The target is a GIY-YIG nuclease family protein from Chitinophagaceae.

Target sequence: MPHYVYILQSLSTGRYYAGETADVSVRLSKHNSRSTTSTRYGVPWRVIHVILCETKKIALQLEKQIKKRGISRWLFDQGVAS

Starting minibinder sequence: QPIMFQFTINPDGTISLRIYEGNKQIMVIDFNADEFKEELGPEAYEKFMKILEKAMEVLLQHGISEEKAKRMIKAMAELFVELYKELKNQ

Structure prediction before any mutation:
């Protein structure tokens, strides 16, 4: 089953957040409701990048890779952030 | 080699779609922000459908099974609709 890695940017602070999910719209709504401790500070969040992966295993591996590299640096490596 | 679809919502409001096989980029498409900040018209919908057809062709050419390619293209189309809704609400 396809699975997603997503990257958010806070409209209030400019900070990045990365996560994985089976459903991007549900996850984004949850972050913007302030019900998620890790993203409560920084609402509202907007999605800036989403990666559709073939499997959850690949998505989890990619999420770890992005977090290890640093989200902004990873985005720069991909040519996403100019 | 795993297939990945990357969607970027650029600062200027455009959306970039990139398709990768492993770390090799095999397709890139940019969407105009004006086409997706307003209600989809027949022209924007037709362009989107042509993109899906081209993505399917590319996946099949790279040896992806028809069943997997259909599954990935369906997931891509569904994700696009959700991202479009997010852009429209901003």
């Amino acid at each position: 089953m396809p699975h997603y890695v997503y990257i958010l940017q806070s409209l209030s602070t400019g900070r990045y957040y990365a996560g994985e999910t089976a459903d991007v719209s549900v996850r984004l709504s949850k972050h913007n409701s302030r019900s998620t401790t890790s993203t409560r500070y920084g609402v509202p969040w907007r999605v800036i990048h989403v990666i559709l992966c073939e499997t959850k295993k690949i998505a989890l591996q990619l999420e770890k890779q992005i977090k290890k590299r640093g989200i902004s640096r990873w985005l720069f490596d991909q040519g996403v952030a100019s | 080699q795993p297939i990945m679809f990357q969607f970027t919502i650029n600062p200027d409001g455009t959306i970039s779609l990139r398709i990768y096989e492993g770390n090799k980029q095999i397709m890139v498409i940019d969407f105009n922000a004006d086409e997706f900040k307003e209600e989809l018209g027949p022209e924007a919908y037709e362009k989107f459908m042509k993109i899906l057809e081209k993505a399917m062709e590319v996946l099949l050419q790279h040896g992806i099974s028809e069943e997997k390619a259909k599954r990935m293209i369906k997931a891509m189309a569904e994700l696009f609709v959700e991202l479009y809704k997010e852009l429209k609400n901003q």

All structures and binding outcomes here are computed, not measured.

## Design 1: Ile9Leu

Introducing Ile9Leu is predicted to raise binding to the target. In the binder's first strand, isoleucine lies against target Val47 and shares a backbone hydrogen bond with target Ile48. Leucine keeps both contacts and also packs against Ile48, so branching farther from the backbone seems to suit this hydrophobic patch. This design becomes the current lead.

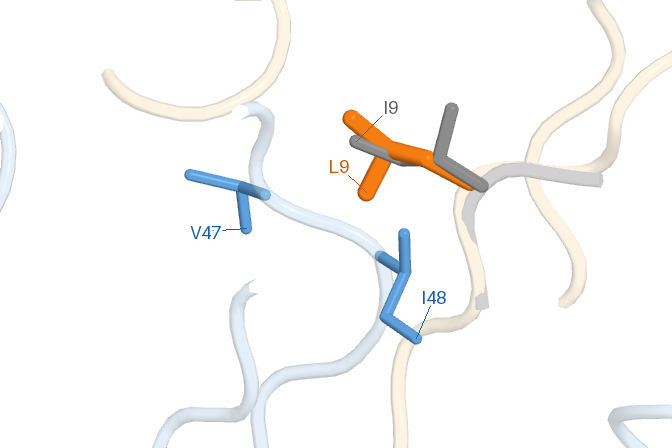
Ile9Leu, with the old side chain in gray, the new one in orange, and target Val47 and Ile48 in blue. Throughout, dashed lines are the polar contacts of just the one model drawn; the text follows the consensus of the predictions, so the two can differ.

## Design 2: Leu9Ile, Leu79Lys

Relative to the current lead, Leu9Ile with Leu79Lys makes the predicted interaction far weaker. Leu79, in the binder's second helix, touches target Tyr4, Val24 and Val50, while lysine retains only Tyr4. The restored Ile9 keeps leucine's contacts here. A positive charge probably fits the largely nonpolar patch poorly, though the reversion may contribute. Neither edit is kept.

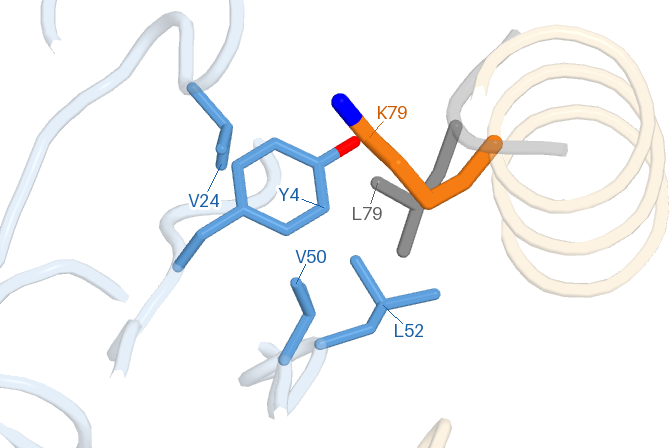
Leu79Lys beside target Tyr4, Val24, Val50 and Leu52.

## Design 3: Ile3Gln, Phe7Leu, Glu82Met

Together, Ile3Gln, Phe7Leu and Glu82Met greatly weaken the modelled association. In the current lead, Ile3 contacts target Glu54, the Phe7 backbone bonds to target His49 and Val50, and Glu82 rests on target Ser25. The variant cannot be placed reliably on the target, so there are no new contacts to explain the loss. The edits are dropped.

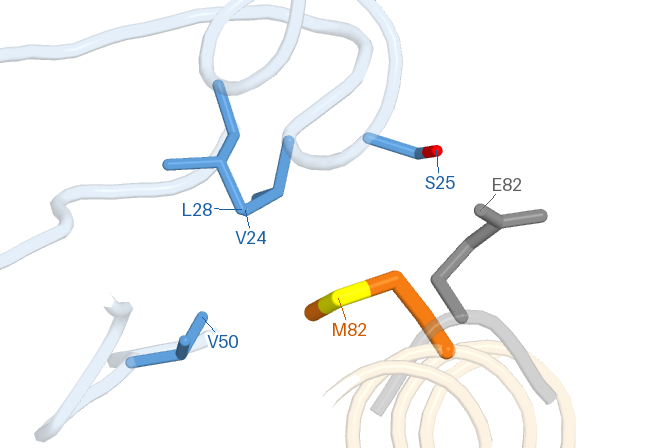
Glu82Met with target Val24, Ser25, Leu28 and Val50.

## Design 4: Ile3Val, Gln6Ser, Leu79Ile

The Ile3Val, Gln6Ser and Leu79Ile variant is compared with the current lead, and its predicted binding is far worse. Gln6, in the binder's strand, hydrogen-bonds to target His49 and Gln78. Serine, presumably too short to reach them, retains only the packing against target Ile51. Val3 nearly loses touch with target Glu54, and Ile79 loses target Val24. Any of these losses could matter, and the lead stands.

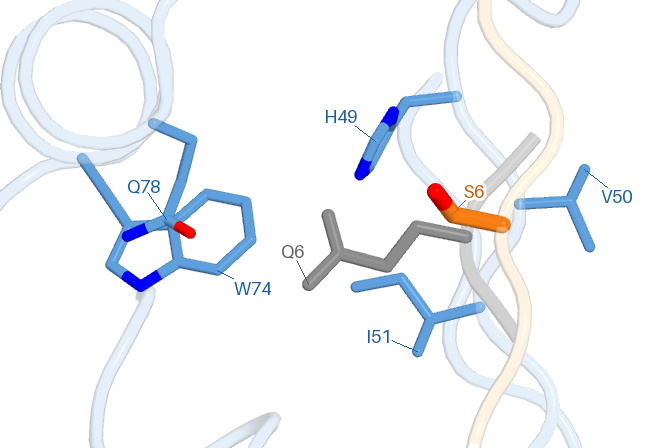
Gln6Ser among target His49, Ile51 and Gln78.

## Design 5: Leu79Glu, Glu82Phe

If the binder undergoes Leu79Glu and Glu82Phe, its complex is expected to form about as readily as the current lead's. Glutamate keeps leucine's contacts with target Tyr4, Val24 and Val50, perhaps through its nonpolar stem. One helical turn along, phenylalanine adds target Val24 to the existing Ser25 contact. The pair brings no net gain and is not adopted.

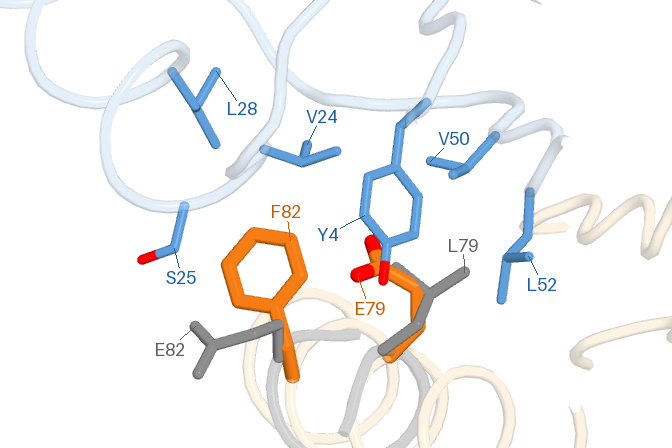
Leu79Glu and Glu82Phe near target Tyr4, Val24, Ser25 and Val50.

## Design 6: Met4Thr, Phe5Ile, Glu82Phe

Engineered into the current lead, Met4Thr, Phe5Ile and Glu82Phe tighten predicted binding. Thr4 still touches target Ile51, and Ile5 keeps the backbone bond to target Leu52 but gives up the packing there. Phe82 again reaches target Val24, while Leu79 loses that contact and Gln6 loses its bond to target Gln78. Threonine and isoleucine are beta-branched and may steady the strand, but no edit can be credited alone. All three carry forward in the new lead.

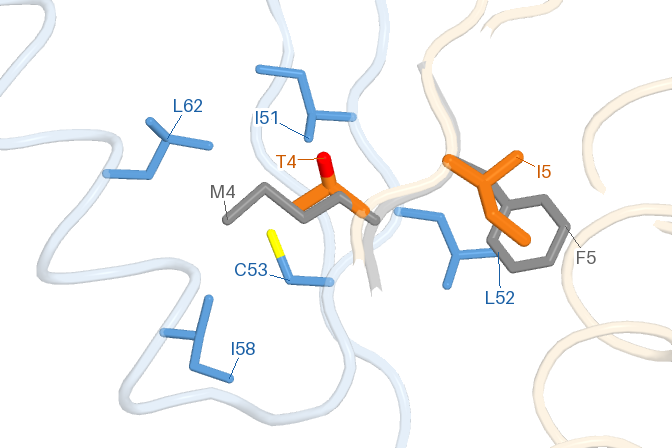
Met4Thr and Phe5Ile alongside target Ile51, Leu52 and Cys53.

## Design 7: Gln6Thr, Leu79Ala

Introducing Gln6Thr and Leu79Ala is predicted to lower binding sharply. Threonine stays on target Ile51 but loses glutamine's hydrogen bond and packing with His49. Alanine only grazes target Tyr4, where leucine covers both Tyr4 and Val50. Both side chains appear too short for their sites, and neither is kept.

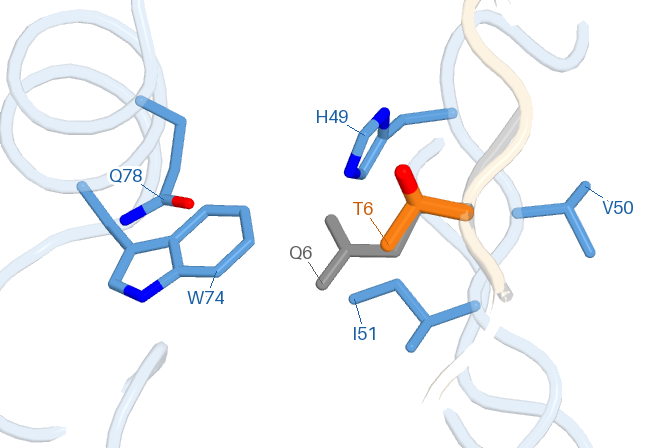
Gln6Thr near target His49, Ile51 and Gln78.

## Design 8: Phe7Tyr, Leu9Ala

Relative to the current lead, Phe7Tyr with Leu9Ala makes the computed interaction weaker. Tyrosine preserves the backbone bonds to target His49 and Val50. Alanine holds on to target Ile48 but no longer reaches Val47. Reduced hydrophobic bulk at binder position 9 is a plausible cause, although the added hydroxyl at position 7 may also cost something. The lead is unchanged.

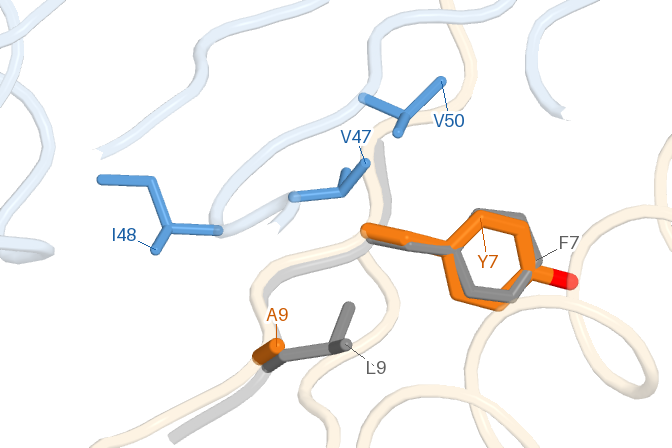
Phe7Tyr and Leu9Ala with target Val47, Ile48 and Val50.

## Design 9: Leu9Met, Arg71Tyr

Leu9Met with Arg71Tyr does not appreciably alter the modelled association. Methionine keeps target Ile48 and loses Val47, just as alanine does, which suggests that bulk may matter more than that particular contact. In the binder's second helix, arginine and tyrosine alike only brush target Pro2. Neither edit carries forward.

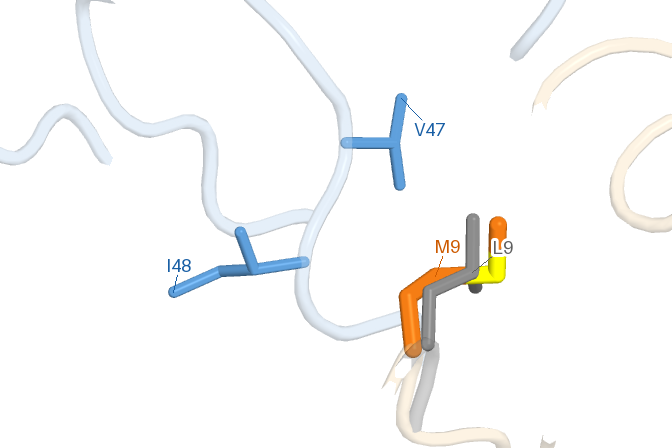
Leu9Met next to target Val47 and Ile48.

## Design 10: Ile3Ala, Gln6Ser, Leu9Ile

Set against the current lead, the Ile3Ala, Gln6Ser and Leu9Ile variant is predicted to bind far worse. Ala3 loses the backbone hydrogen bond to target Glu54, and Ser6 loses target His49. Ile9 keeps its backbone bond but stops packing against target Val47 and Ile48. The strand seems to loosen at both ends and in the middle, and the edits are discarded.

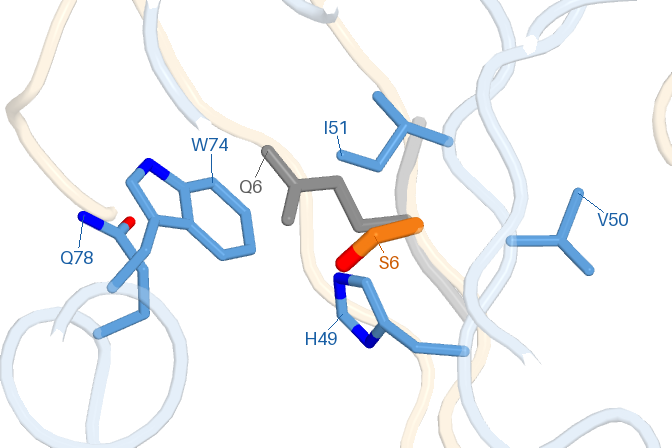
Gln6Ser beside target His49, Ile51, Trp74 and Gln78.

## Design 11: Ala75Ile

If the binder undergoes Ala75Ile, its complex is expected to form less readily. This alanine in the second helix sits against target Pro2 and Leu52. Isoleucine keeps both and adds target Tyr4, but binder Met72 loses its contact with Leu52. The larger, branched side chain may crowd a place where the helix needs to approach closely. Alanine stays.

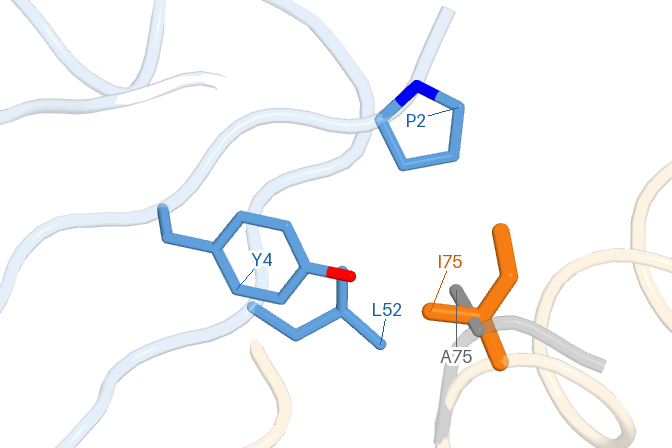
Ala75Ile among target Pro2, Tyr4 and Leu52.

## Design 12: Leu79Glu

Engineered alone into the current lead, Leu79Glu leaves predicted binding about the same. Glutamate keeps leucine's contacts with target Tyr4 and Val50 and adds Val24, while binder Gln6 stops packing against target His49. The extra contact may be offset by the cost of shielding a charge from water. The lead does not change.

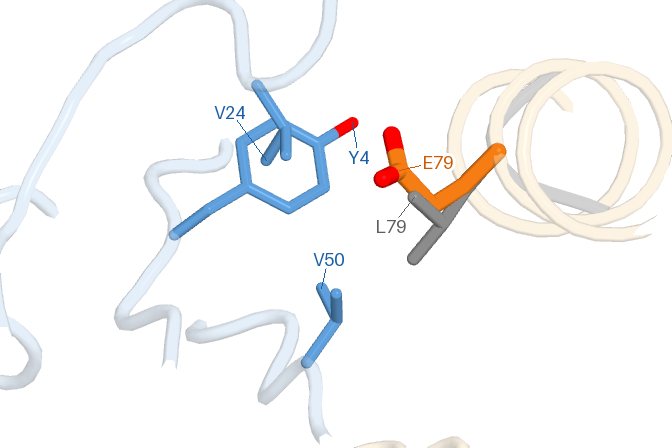
Leu79Glu beside target Tyr4, Val24 and Val50.

## Design 13: Phe7Leu, Phe82Trp, Glu86Arg

Introducing Phe7Leu, Phe82Trp and Glu86Arg is predicted to lower binding greatly. Leu7 keeps the backbone bond to target Val50 but loses the one to His49. Trp82 spreads beyond target Val24 and Ser25 onto Leu28 and Val47, while Arg86 retains Leu28 and gives up Val47. Tryptophan's wider footprint does not rescue the combination, and the individual effects cannot be separated. All three are dropped.

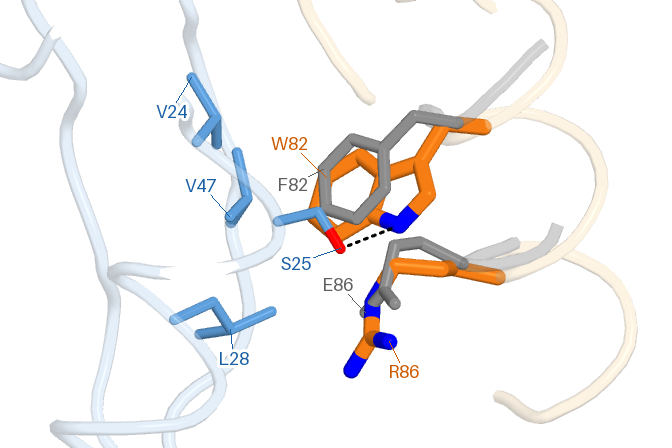
Phe82Trp and Glu86Arg with target Val24, Ser25, Leu28 and Val47.

## Design 14: Lys54Arg

Relative to the current lead, Lys54Arg makes the predicted interaction neither stronger nor weaker. Binder position 54 lies in the first helix and has no lasting contact with the target before or after the edit. Exchanging one positive side chain for another there presumably changes little, and lysine stays.

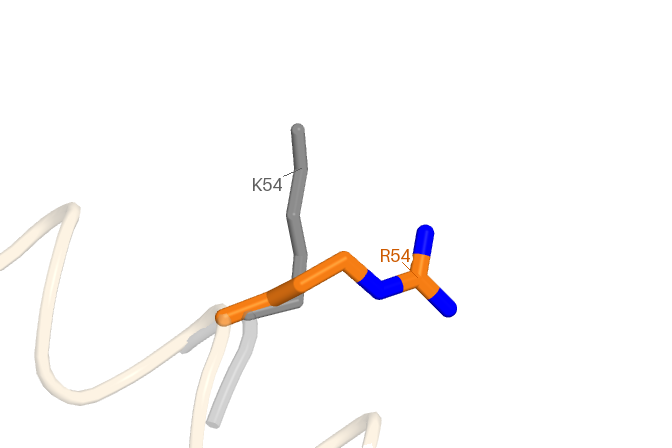
Lys54Arg, with no target residue close enough to draw.

## Design 15: Ile5Tyr, Met76Tyr

Ile5Tyr with Met76Tyr greatly weakens the computed association. Tyr5 keeps the backbone bond to target Leu52 and now packs against it, while binder Met72 loses that residue. Position 76, in the binder's second helix, only skims Leu52 either way. These contacts hardly explain so large a loss, though two bulky rings might disturb the binder's own packing. The lead stands.

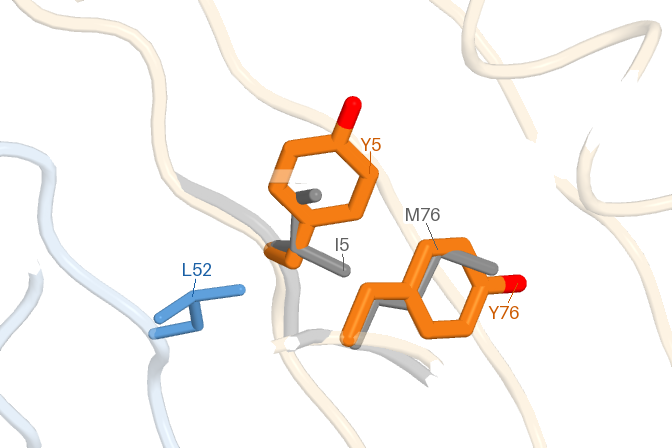
Ile5Tyr and Met76Tyr near target Leu52.

## Design 16: Phe7His, Met76Leu, Leu79Tyr

The Phe7His, Met76Leu and Leu79Tyr variant has far worse predicted binding than the current lead. His7 loses the backbone bond to target His49, Leu76 remains at the fringe of the interface, and Tyr79 keeps target Tyr4 and Val50. The same bond disappears with Phe7Leu in design 13, hinting that phenylalanine helps position the strand, but neither design isolates that effect. No edit is retained.

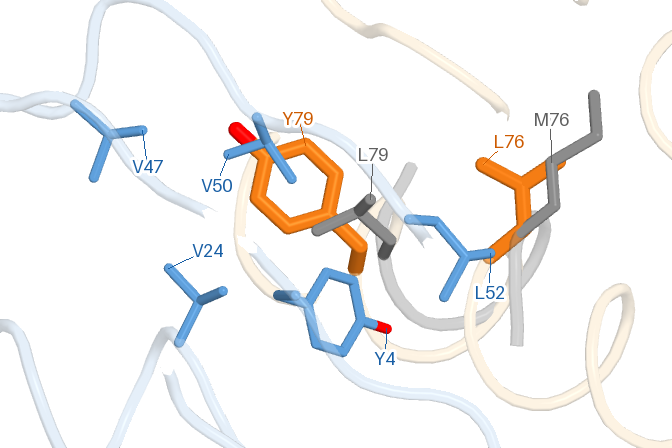
Leu79Tyr and Met76Leu with target Tyr4, Val24, Val50 and Leu52.

## Design 17: Ile5Phe, Ala75Glu

If the binder undergoes Ile5Phe and Ala75Glu, its complex is expected to form far less readily. Phe5 regains packing against target Leu52, and Glu75 touches target Pro2 and Leu52 as alanine does. As with Ala75Ile, binder Met72 loses Leu52. Crowding at position 75, now with a charge beside nonpolar residues, is a plausible cause, and the reversion may add to it. Both edits are rejected.

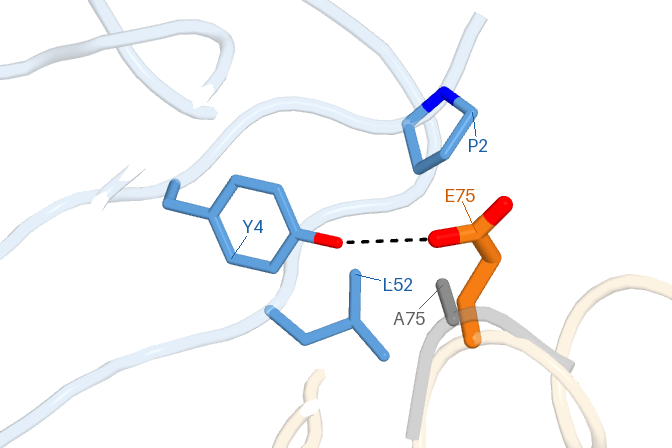
Ala75Glu beside target Pro2, Tyr4 and Leu52.

## Design 18: Pro2Ala, Phe7Pro, Phe82Ala

Engineered into the current lead, Pro2Ala, Phe7Pro and Phe82Ala loosen predicted binding severely. In the lead, binder Pro2 touches target Ile58, Phe7 pairs with the backbone of target Val50, and Phe82 covers target Val24 and Ser25. No trustworthy arrangement emerges for the variant, so its contacts are unknown. Proline lacks a backbone NH and could break the strand pairing, while both alanines offer less packing surface. The lead is retained.

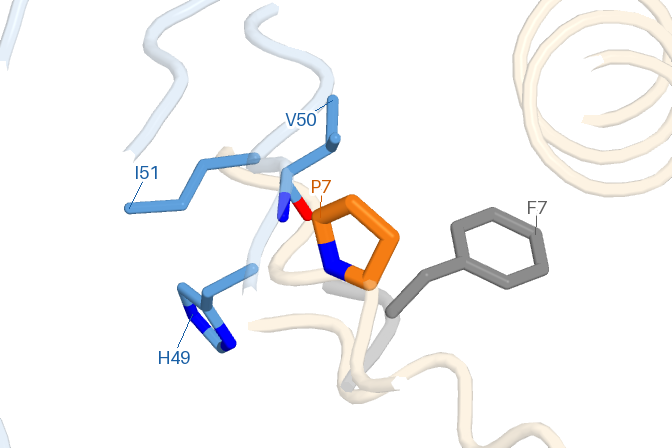
Phe7Pro, laid onto the earlier design's pose, with target His49, Val50 and Ile51.

## Design 19: Lys68Ser, Leu79Glu

Introducing Lys68Ser and Leu79Glu is predicted to raise binding. In the binder's second helix, Ser68 replaces lysine's salt bridge to target Glu54 with a hydrogen bond and still packs against it. Glu79 again adds target Val24, Gln6 recovers its bond to target Gln78, and Arg71 reaches target Met1. Because Leu79Glu alone is neutral in this same lead, Lys68Ser appears to make the difference, at least alongside Glu79. A short polar side chain may hold Glu54 with less loss of flexibility than a long lysine. Both edits are kept.

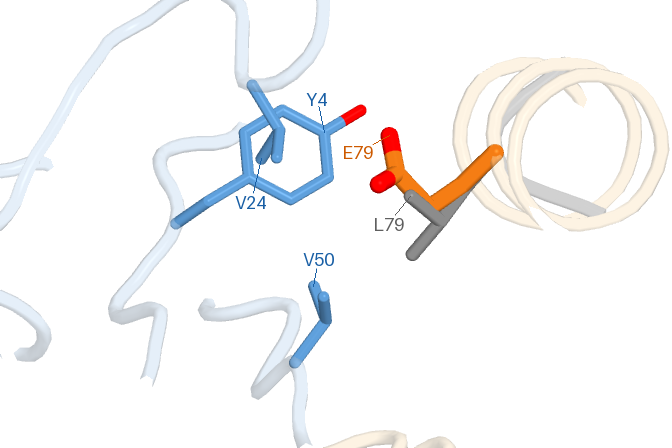
Leu79Glu with target Tyr4, Val24 and Val50.

## Final design

Design 19 is the best overall. It carries Met4Thr, Phe5Ile, Ile9Leu, Lys68Ser, Leu79Glu and Glu82Phe, is predicted to bind far better than the starting design, and has a confidently modelled interface.

Final sequence: QPITIQFTLNPDGTISLRIYEGNKQIMVIDFNADEFKEELGPEAYEKFMKILEKAMEVLLQHGISEESAKRMIKAMAEEFVFLYKELKNQ

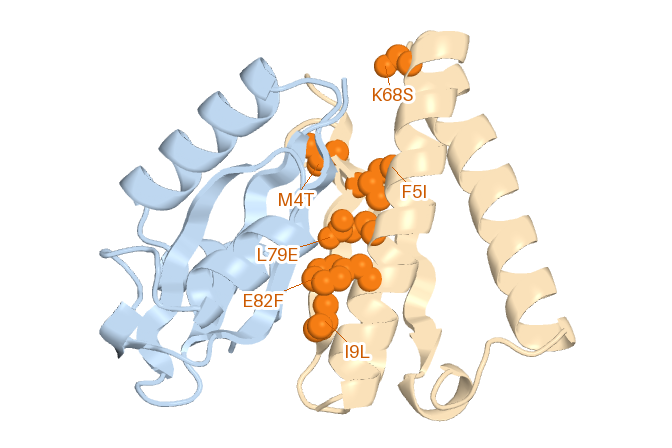
The final complex, with the target in pale blue, the binder in pale orange, and side chains that differ from the start as orange spheres.

## What this target wants

The predictions favor a binder strand whose positions 5, 7 and 9 pair with the backbone of target Leu52, Val50 and Ile48. Along it, they favor a long polar glutamine at 6 to reach target His49 and Gln78, phenylalanine at 7, and a sizeable hydrophobic residue at 9, with leucine preferred to isoleucine and methionine apparently tolerated. Beta-branched residues suit positions 4 and 5. The evidence for positions 4 to 7 comes only from combined edits.

On the binder's second helix, the favored arrangement has serine at 68 bonding to target Glu54, methionine at 72 against target Leu52, and a small alanine at 75 beside target Pro2. Position 79 accepts leucine or glutamate, both of which can span target Tyr4, Val24 and Val50, and phenylalanine at 82 covers target Val24 and Ser25.

The predictions argue most directly against enlarging binder position 75. Combined edits also warn against shortening Gln6, replacing Ile3 or Phe7, and placing lysine or alanine at 79. Extra contacts from a bulkier side chain are not in themselves a sign of better predicted binding.